The target was an Hpt domain-containing protein from Paracoccaceae.

Target sequence: MIDWAQVRQLQEDVGADEMDEVVELFLDEVDEVMENLATGYEAMAPNDRSAAFHLLKGCASNLGFKTFADQCSQGEDVTKAGNEPDFKVADLVQVYASSKASFMANKVSQLG

Starting nanobody, numbered sequentially along its chain: EVQLVESGGGLVQAGGSLRLSCVASGITFSAFIMAWYRQPPGNERDWVATIFGGITKYADSVKGRFTVSRDNAKNTLYLQMNSLEPEDTATYYCWDFRNMIWGQGTLVTVSS

Here is the predicted structure of the unmutated complex.
């Protein structure tokens, strides 16, 4: 669910002193986008869906949210193929919630 | 509310350079995660570059030639495009991840 090697790479990229703030800002933005997807996905234009999934994938990959990133990639692929009815936003919302909980529970022990 | 306006497009010879600007207006500009996209004539809108925090990411086709940056005091996102190729011809759009909104686009034409 969480790729901790990638999380440590993010810490190296931003610096240990900045890591907590970067993670907080990152999660604040993803939280809002996920809330908007949960309520508005069906009304979104294909370009909006595709951009949201692509940037969510980028965010998730940087945070080491591997399972969430893989599902965001599926959302992007489905949108580009025009198969949007096959994608279940509710599953993505649940995977994000589980990933965030796991990340927050293990962050201190994994990063020291 | 939040509006994005791109500028700086135009006609340029292959090998040339352009700097695109995306000015945000409206209420507080939350500039943590923003991106540039482009839409070649008759094609889908493709991701170009993302900026989040101090981290930048680029599509393989533009890496090393394009640089994304921002000036928070001016609420402006930039795309410096160097070594332009005819394949870079497109309408370029900025995108605000948090608000999930697009700019109007600015046309870049690269002639051979």
């Amino acid at each position: 669910m969480i790729d901790w090697a990638q999380v440590r790479q993010l810490q190296e990229d931003v610096g240990a002193d900045e890591m907590d703030e970067v993670v907080e800002l990152f999660l604040d933005e993803v939280d809002e986008v996920m809330e908007n997807l949960a309520t508005g996905y069906e009304a979104m234009a294909p370009n909006d869906r595709s951009a949201a999934f692509h940037l969510l994938k980028g965010c998730a990959s940087n945070l080491g949210f591997k399972t969430f990133a893989d599902q965001c990639s599926q959302g992007e692929d489905v949108t580009k193929a025009g198969n949007e009815p096959d994608f279940k936003v509710a599953d993505l919302v649940q995977v994000y919630a589980s990933s965030k909980a796991s990340f927050m529970a293990n962050k201190v022990s994994q990063l020291g | 509310e939040v509006q994005l306006v791109e500028s700086g497009g135009g006609l340029v010879q292959a090998g040339g350079s352009l700097r695109l600007s995306c000015v945000a207006s409206g209420i507080t500009f939350s500039a943590f995660i923003m991106a540039w996209y482009r839409q070649p004539p008759g094609n889908e809108r493709d991701w170009v570059a993302t900026i989040f925090g101090g981290i930048t990411k680029y599509a393989d086709s533009v890496k090393g030639r394009f640089t994304v940056s921002r000036d928070n005091a001016k609420n402006t996102l930039y795309l410096q495009m160097n070594s332009l190729e005819p394949e870079d011809t497109a309408t370029y759009y900025c995108w605000d991840f948090r608000n999930m909104i697009w700019g109007q686009g600015t046309l870049v034409t690269v002639s051979s």

Every structure and effect described here was computed, and none was confirmed by experiment.

The first mutant changed the binder's Met34 to Arg, at a CDR1 position with no steady target contact. The modelled interaction got much weaker, and no reliable pose emerged. This side chain usually points into a nanobody's core, where a charge would probably disturb the fold.

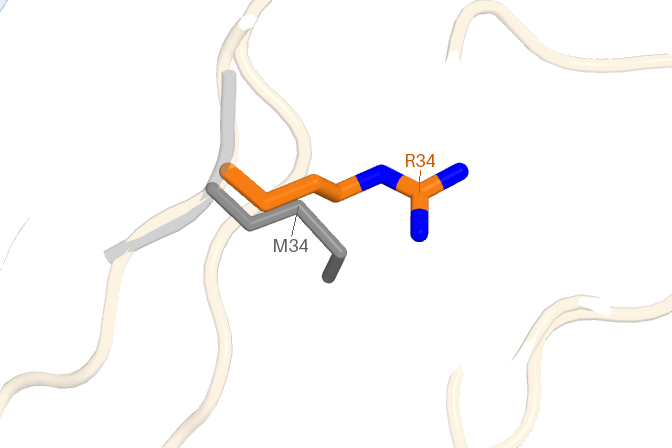
Met34 to Arg, with no target residue near enough to draw; close-ups show old side chains in gray, new ones in orange and target residues in blue. Here and below, any dashes link polar atoms that lie close in one sampled model; the text counts only contacts that most of the models share.

Next came Met100 to Ile in CDR3, where methionine lay against the target's Val33 and Met44. The swap sharply weakened the modelled interaction and left the binder's placement uncertain. Isoleucine is shorter and branches near the backbone, so it may have lacked the reach.

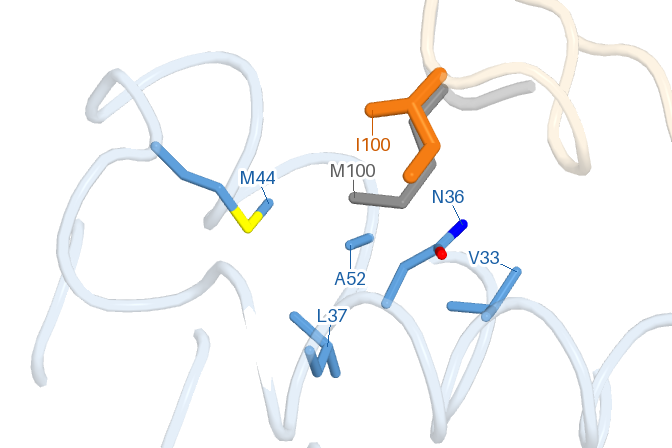
Met100 to Ile, overlaid on the earlier pose, with target Val33, Asn36 and Met44.

In CDR1, Phe32 rested on the target's Leu25, Phe26 and Glu29. With a swap of Phe32 to Leu, the modelled interaction got weaker. No dependable pose was found, but leucine perhaps covered this patch less well than a flat ring.

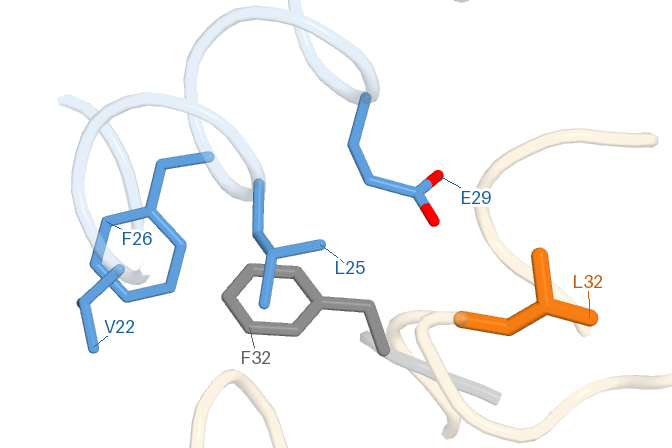
Phe32 to Leu, with target Leu25, Phe26 and Glu29.

Its neighbor Ile33 touched the target's Glu29 and Cys59. Changing Ile33 to Val strengthened the modelled interaction, and this mutant became the parent sequence. Valine kept Cys59, reached the target's Leu55 and formed a backbone hydrogen bond with Glu29. Losing a methyl group may have let the loop settle closer.

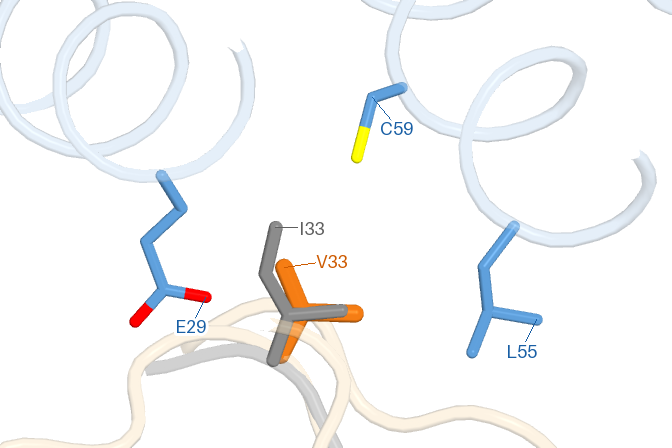
Ile33 to Val, with target Glu29, Leu55 and Cys59.

Met100 to Ile was tried again in this background, where methionine touched the target's Val33, Asn36 and Met44. Once more the modelled interaction was far weaker. The pose was again uncertain, consistent with a need for a long, flexible side chain.

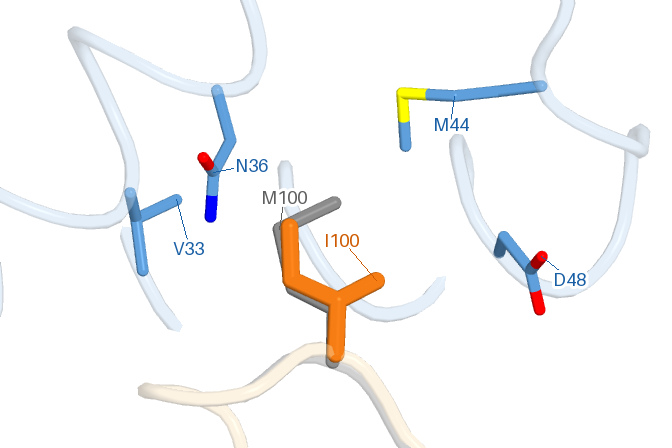
Met100 to Ile, overlaid on the earlier pose, with target Val33, Asn36 and Met44.

Met34 to Arg was also repeated, with methionine still making no steady target contact. A large drop in the modelled interaction followed. No convincing pose appeared, and a disturbed core remained the likely cause.

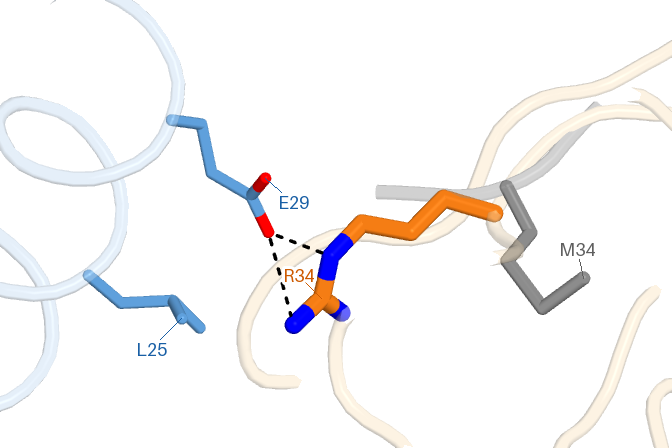
Met34 to Arg, with target Leu25 and Glu29.

The following mutant took Trp95 to Tyr, replacing a CDR3 ring that covered the target's Ala51, Ala52 and Leu55. This made the modelled interaction much weaker, with no trustworthy pose. The small alanines probably leave room that tryptophan's broad face fills better than tyrosine's.

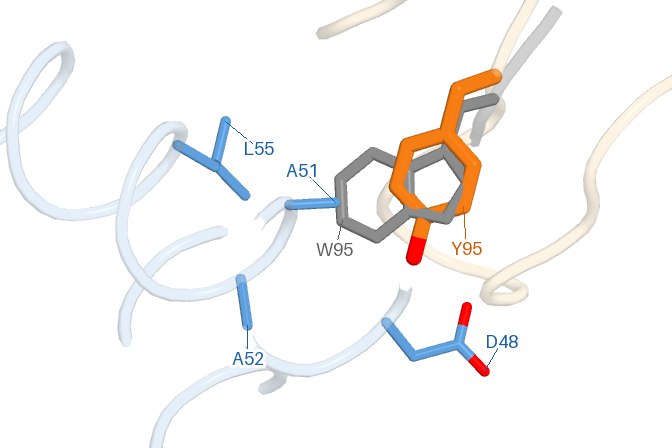
Trp95 to Tyr, with target Ala51, Ala52 and Leu55.

Also in CDR3, Phe97 contacted the target's Glu29, Val30, Val33, Leu55, Leu56 and Cys59. After a swap of Phe97 to Leu, the modelled interaction got stronger, and the mutant took over as the parent sequence. Leucine sat against the target's Val33, Ala52, Leu55 and Leu56. The binder's Arg98 gained a salt bridge to target Glu29, although binder Asp96 also approached that like charge, and binder Met100 traded target Asn36 for Leu37. A more compact side chain may have seated the loop better.

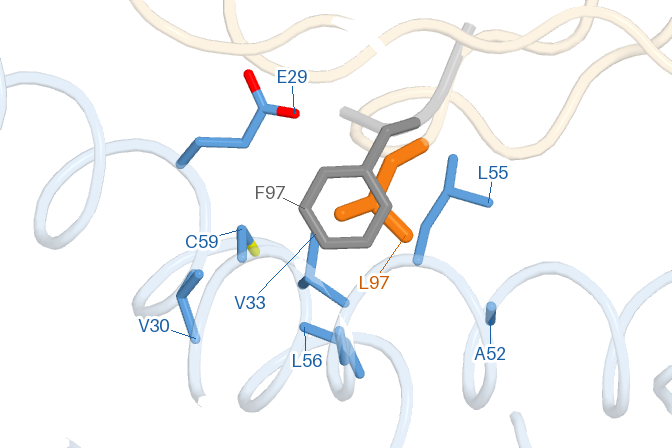
Phe97 to Leu, with target Val33, Ala52, Leu55 and Leu56.

Then came Phe32 to Pro. Besides lying on the target's Leu25, Phe26 and Glu29, phenylalanine now made a backbone hydrogen bond to Glu29. The modelled interaction weakened greatly. Proline only grazed Glu29, and the binder's Phe52 left target Gly58. Having neither an aromatic ring nor a backbone NH, proline could probably replace neither the packing nor the bond.

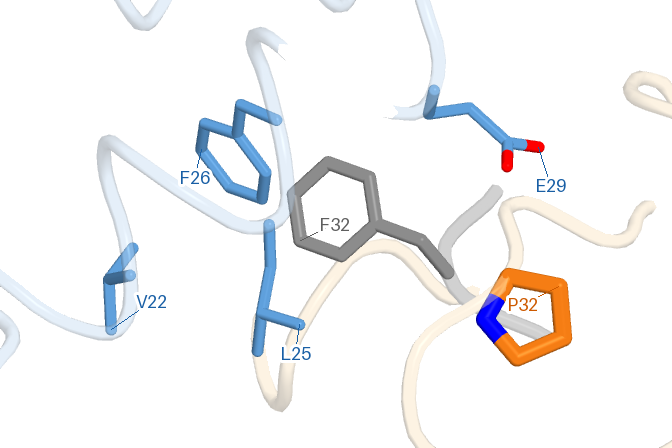
Phe32 to Pro, with target Leu25, Phe26 and Glu29.

Leu97 to Thr altered the residue nestled among the target's Val33, Ala52, Leu55 and Leu56. The result was a far weaker modelled interaction and an unresolved pose. Threonine was presumably too short and polar for this greasy pocket.

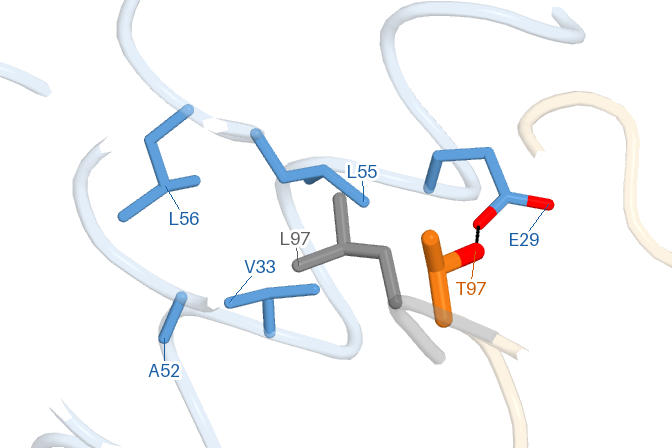
Leu97 to Thr, with target Val33, Ala52, Leu55 and Leu56.

Trp95, by now against the target's Asp48, Ala51 and Leu55, was the next site. With Trp95 to Ile, the modelled interaction fell steeply. Isoleucine just brushed Ala51, and the binder's Phe32 and Val33 lost their backbone bonds to target Glu29. As with tyrosine, a smaller side chain seemed unable to fill the space.

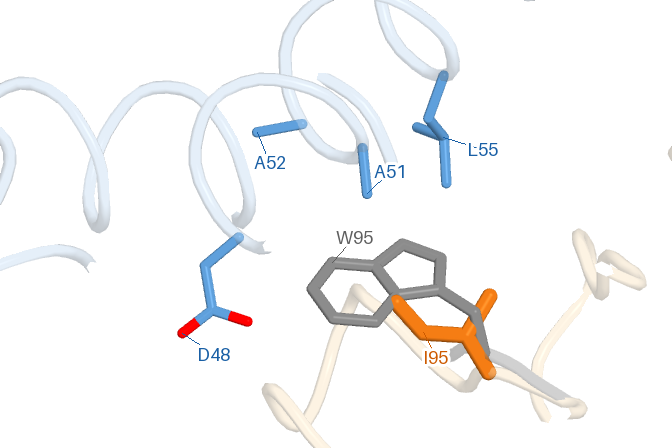
Trp95 to Ile, with target Asp48, Ala51 and Leu55.

The binder's Val33 touched the target's Glu29, Leu55 and Cys59, and was hydrogen-bonded to Glu29 through the backbone. Swapping Val33 to Leu left the modelled interaction weaker. Leucine kept only Leu55, and although the binder's Ser30 gained a hydrogen bond to target Glu29, Phe32 and Arg98 lost their bonds to it. With valine also ahead of isoleucine, space here appeared tight.

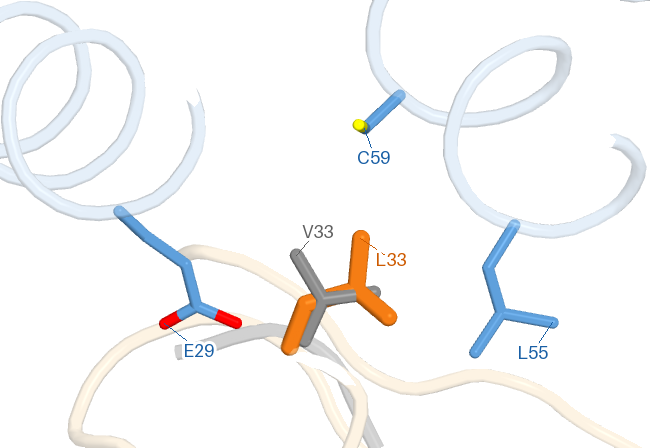
Val33 to Leu, with target Glu29, Leu55 and Cys59.

Leu97 to Val returned to the pocket formed by the target's Val33, Ala52, Leu55 and Leu56. The modelled interaction got much weaker, and no pose could be trusted. Valine resembles threonine in shape but is nonpolar, suggesting that short length or early branching was enough to spoil the fit.

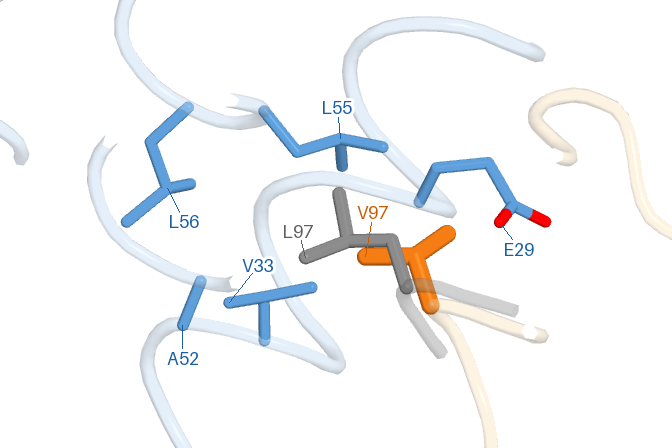
Leu97 to Val, with target Val33, Ala52, Leu55 and Leu56.

In CDR1, Phe29 had no consistent contact with the target. Changing Phe29 to Lys gave a stronger modelled interaction, and the swap joined the parent sequence. Lysine formed a salt bridge with the target's Glu32, while the binder's Trp95 regained target Ala52. A positive charge likely suited this acidic stretch of helix.

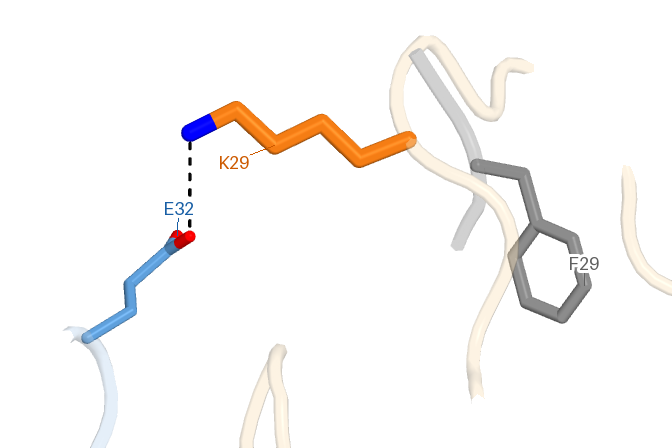
Phe29 to Lys, with target Glu32.

Ile55 to Asp changed a CDR2 residue that leaned on the target's Phe26. The modelled interaction was greatly weakened. The binder adopted a different pose, with aspartate only skimming the target's Ala90. A negative charge was probably a poor partner for the aromatic ring, especially near an acidic surface.

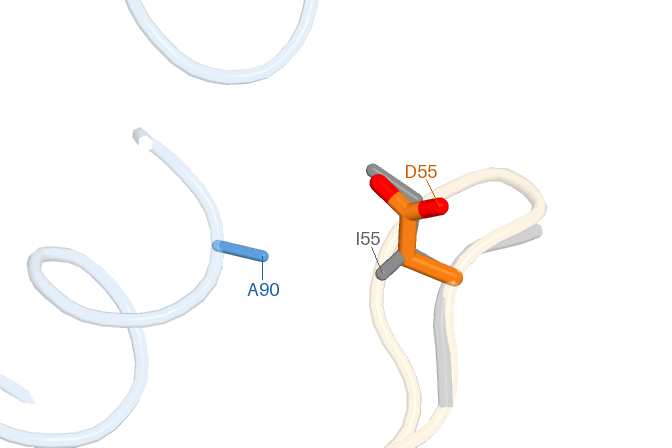
Ile55 to Asp, with the old binder overlaid on the new pose and target Ala90 drawn.

Leu97 to Met replaced a side chain then touching the target's Val33, Ala52 and Leu55. Here the modelled interaction became far weaker. Methionine contacted the target's Glu29, Val33, Leu55 and Leu56 but not Ala52, and the binder's Ile55 came off target Phe26. These contacts did not readily explain so large a loss, though methionine's flexibility may have contributed.

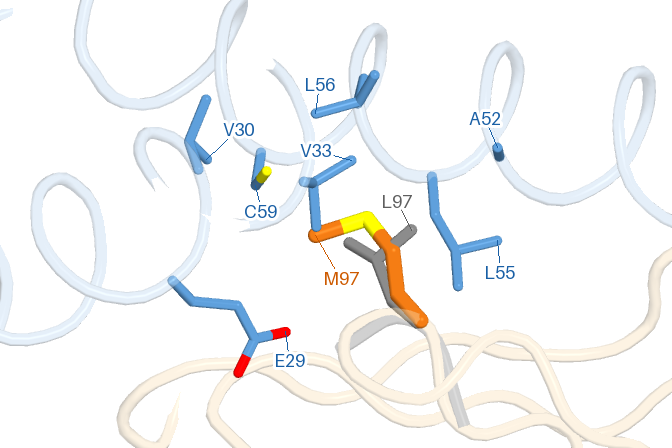
Leu97 to Met, with target Glu29, Val33, Ala52, Leu55 and Leu56.

The best design carried Ile33 to Val, Phe97 to Leu and Phe29 to Lys. Its modelled interaction was much stronger than the starting nanobody's, and its interface was predicted with confidence.

Final sequence: EVQLVESGGGLVQAGGSLRLSCVASGITKSAFVMAWYRQPPGNERDWVATIFGGITKYADSVKGRFTVSRDNAKNTLYLQMNSLEPEDTATYYCWDLRNMIWGQGTLVTVSS

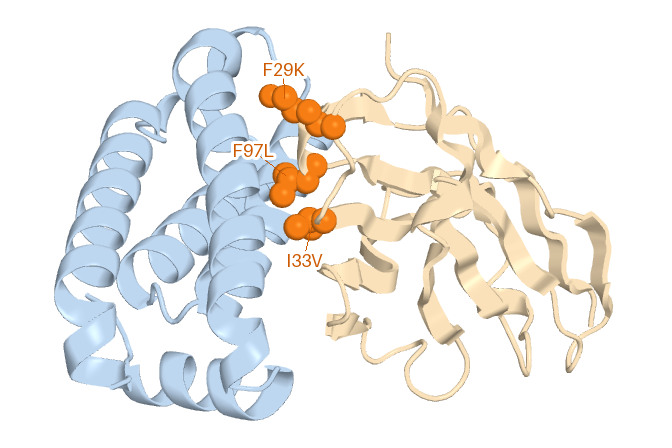
The whole final complex, with the target pale blue, the binder pale orange and the changed side chains as orange spheres.

Overall, the predictions favored closely fitted nonpolar side chains over the target's helices. On the binder, that meant tryptophan at 95 across target Ala51, Ala52 and Leu55, leucine at 97 between target Val33 and Leu55, and a small valine at 33 beside target Cys59. They also favored phenylalanine at 32 and isoleucine at 55 against target Phe26, and a long methionine at 100 reaching target Met44.

At the acidic edge, the favored design offered Lys29 and Arg98 to the target's Glu32, with Arg98 and CDR1 backbone bonds also engaging target Glu29. The predictions argued against shrinking binder positions 32, 95 or 100, enlarging 33, departing from leucine at 97, or placing arginine at 34 or aspartate at 55.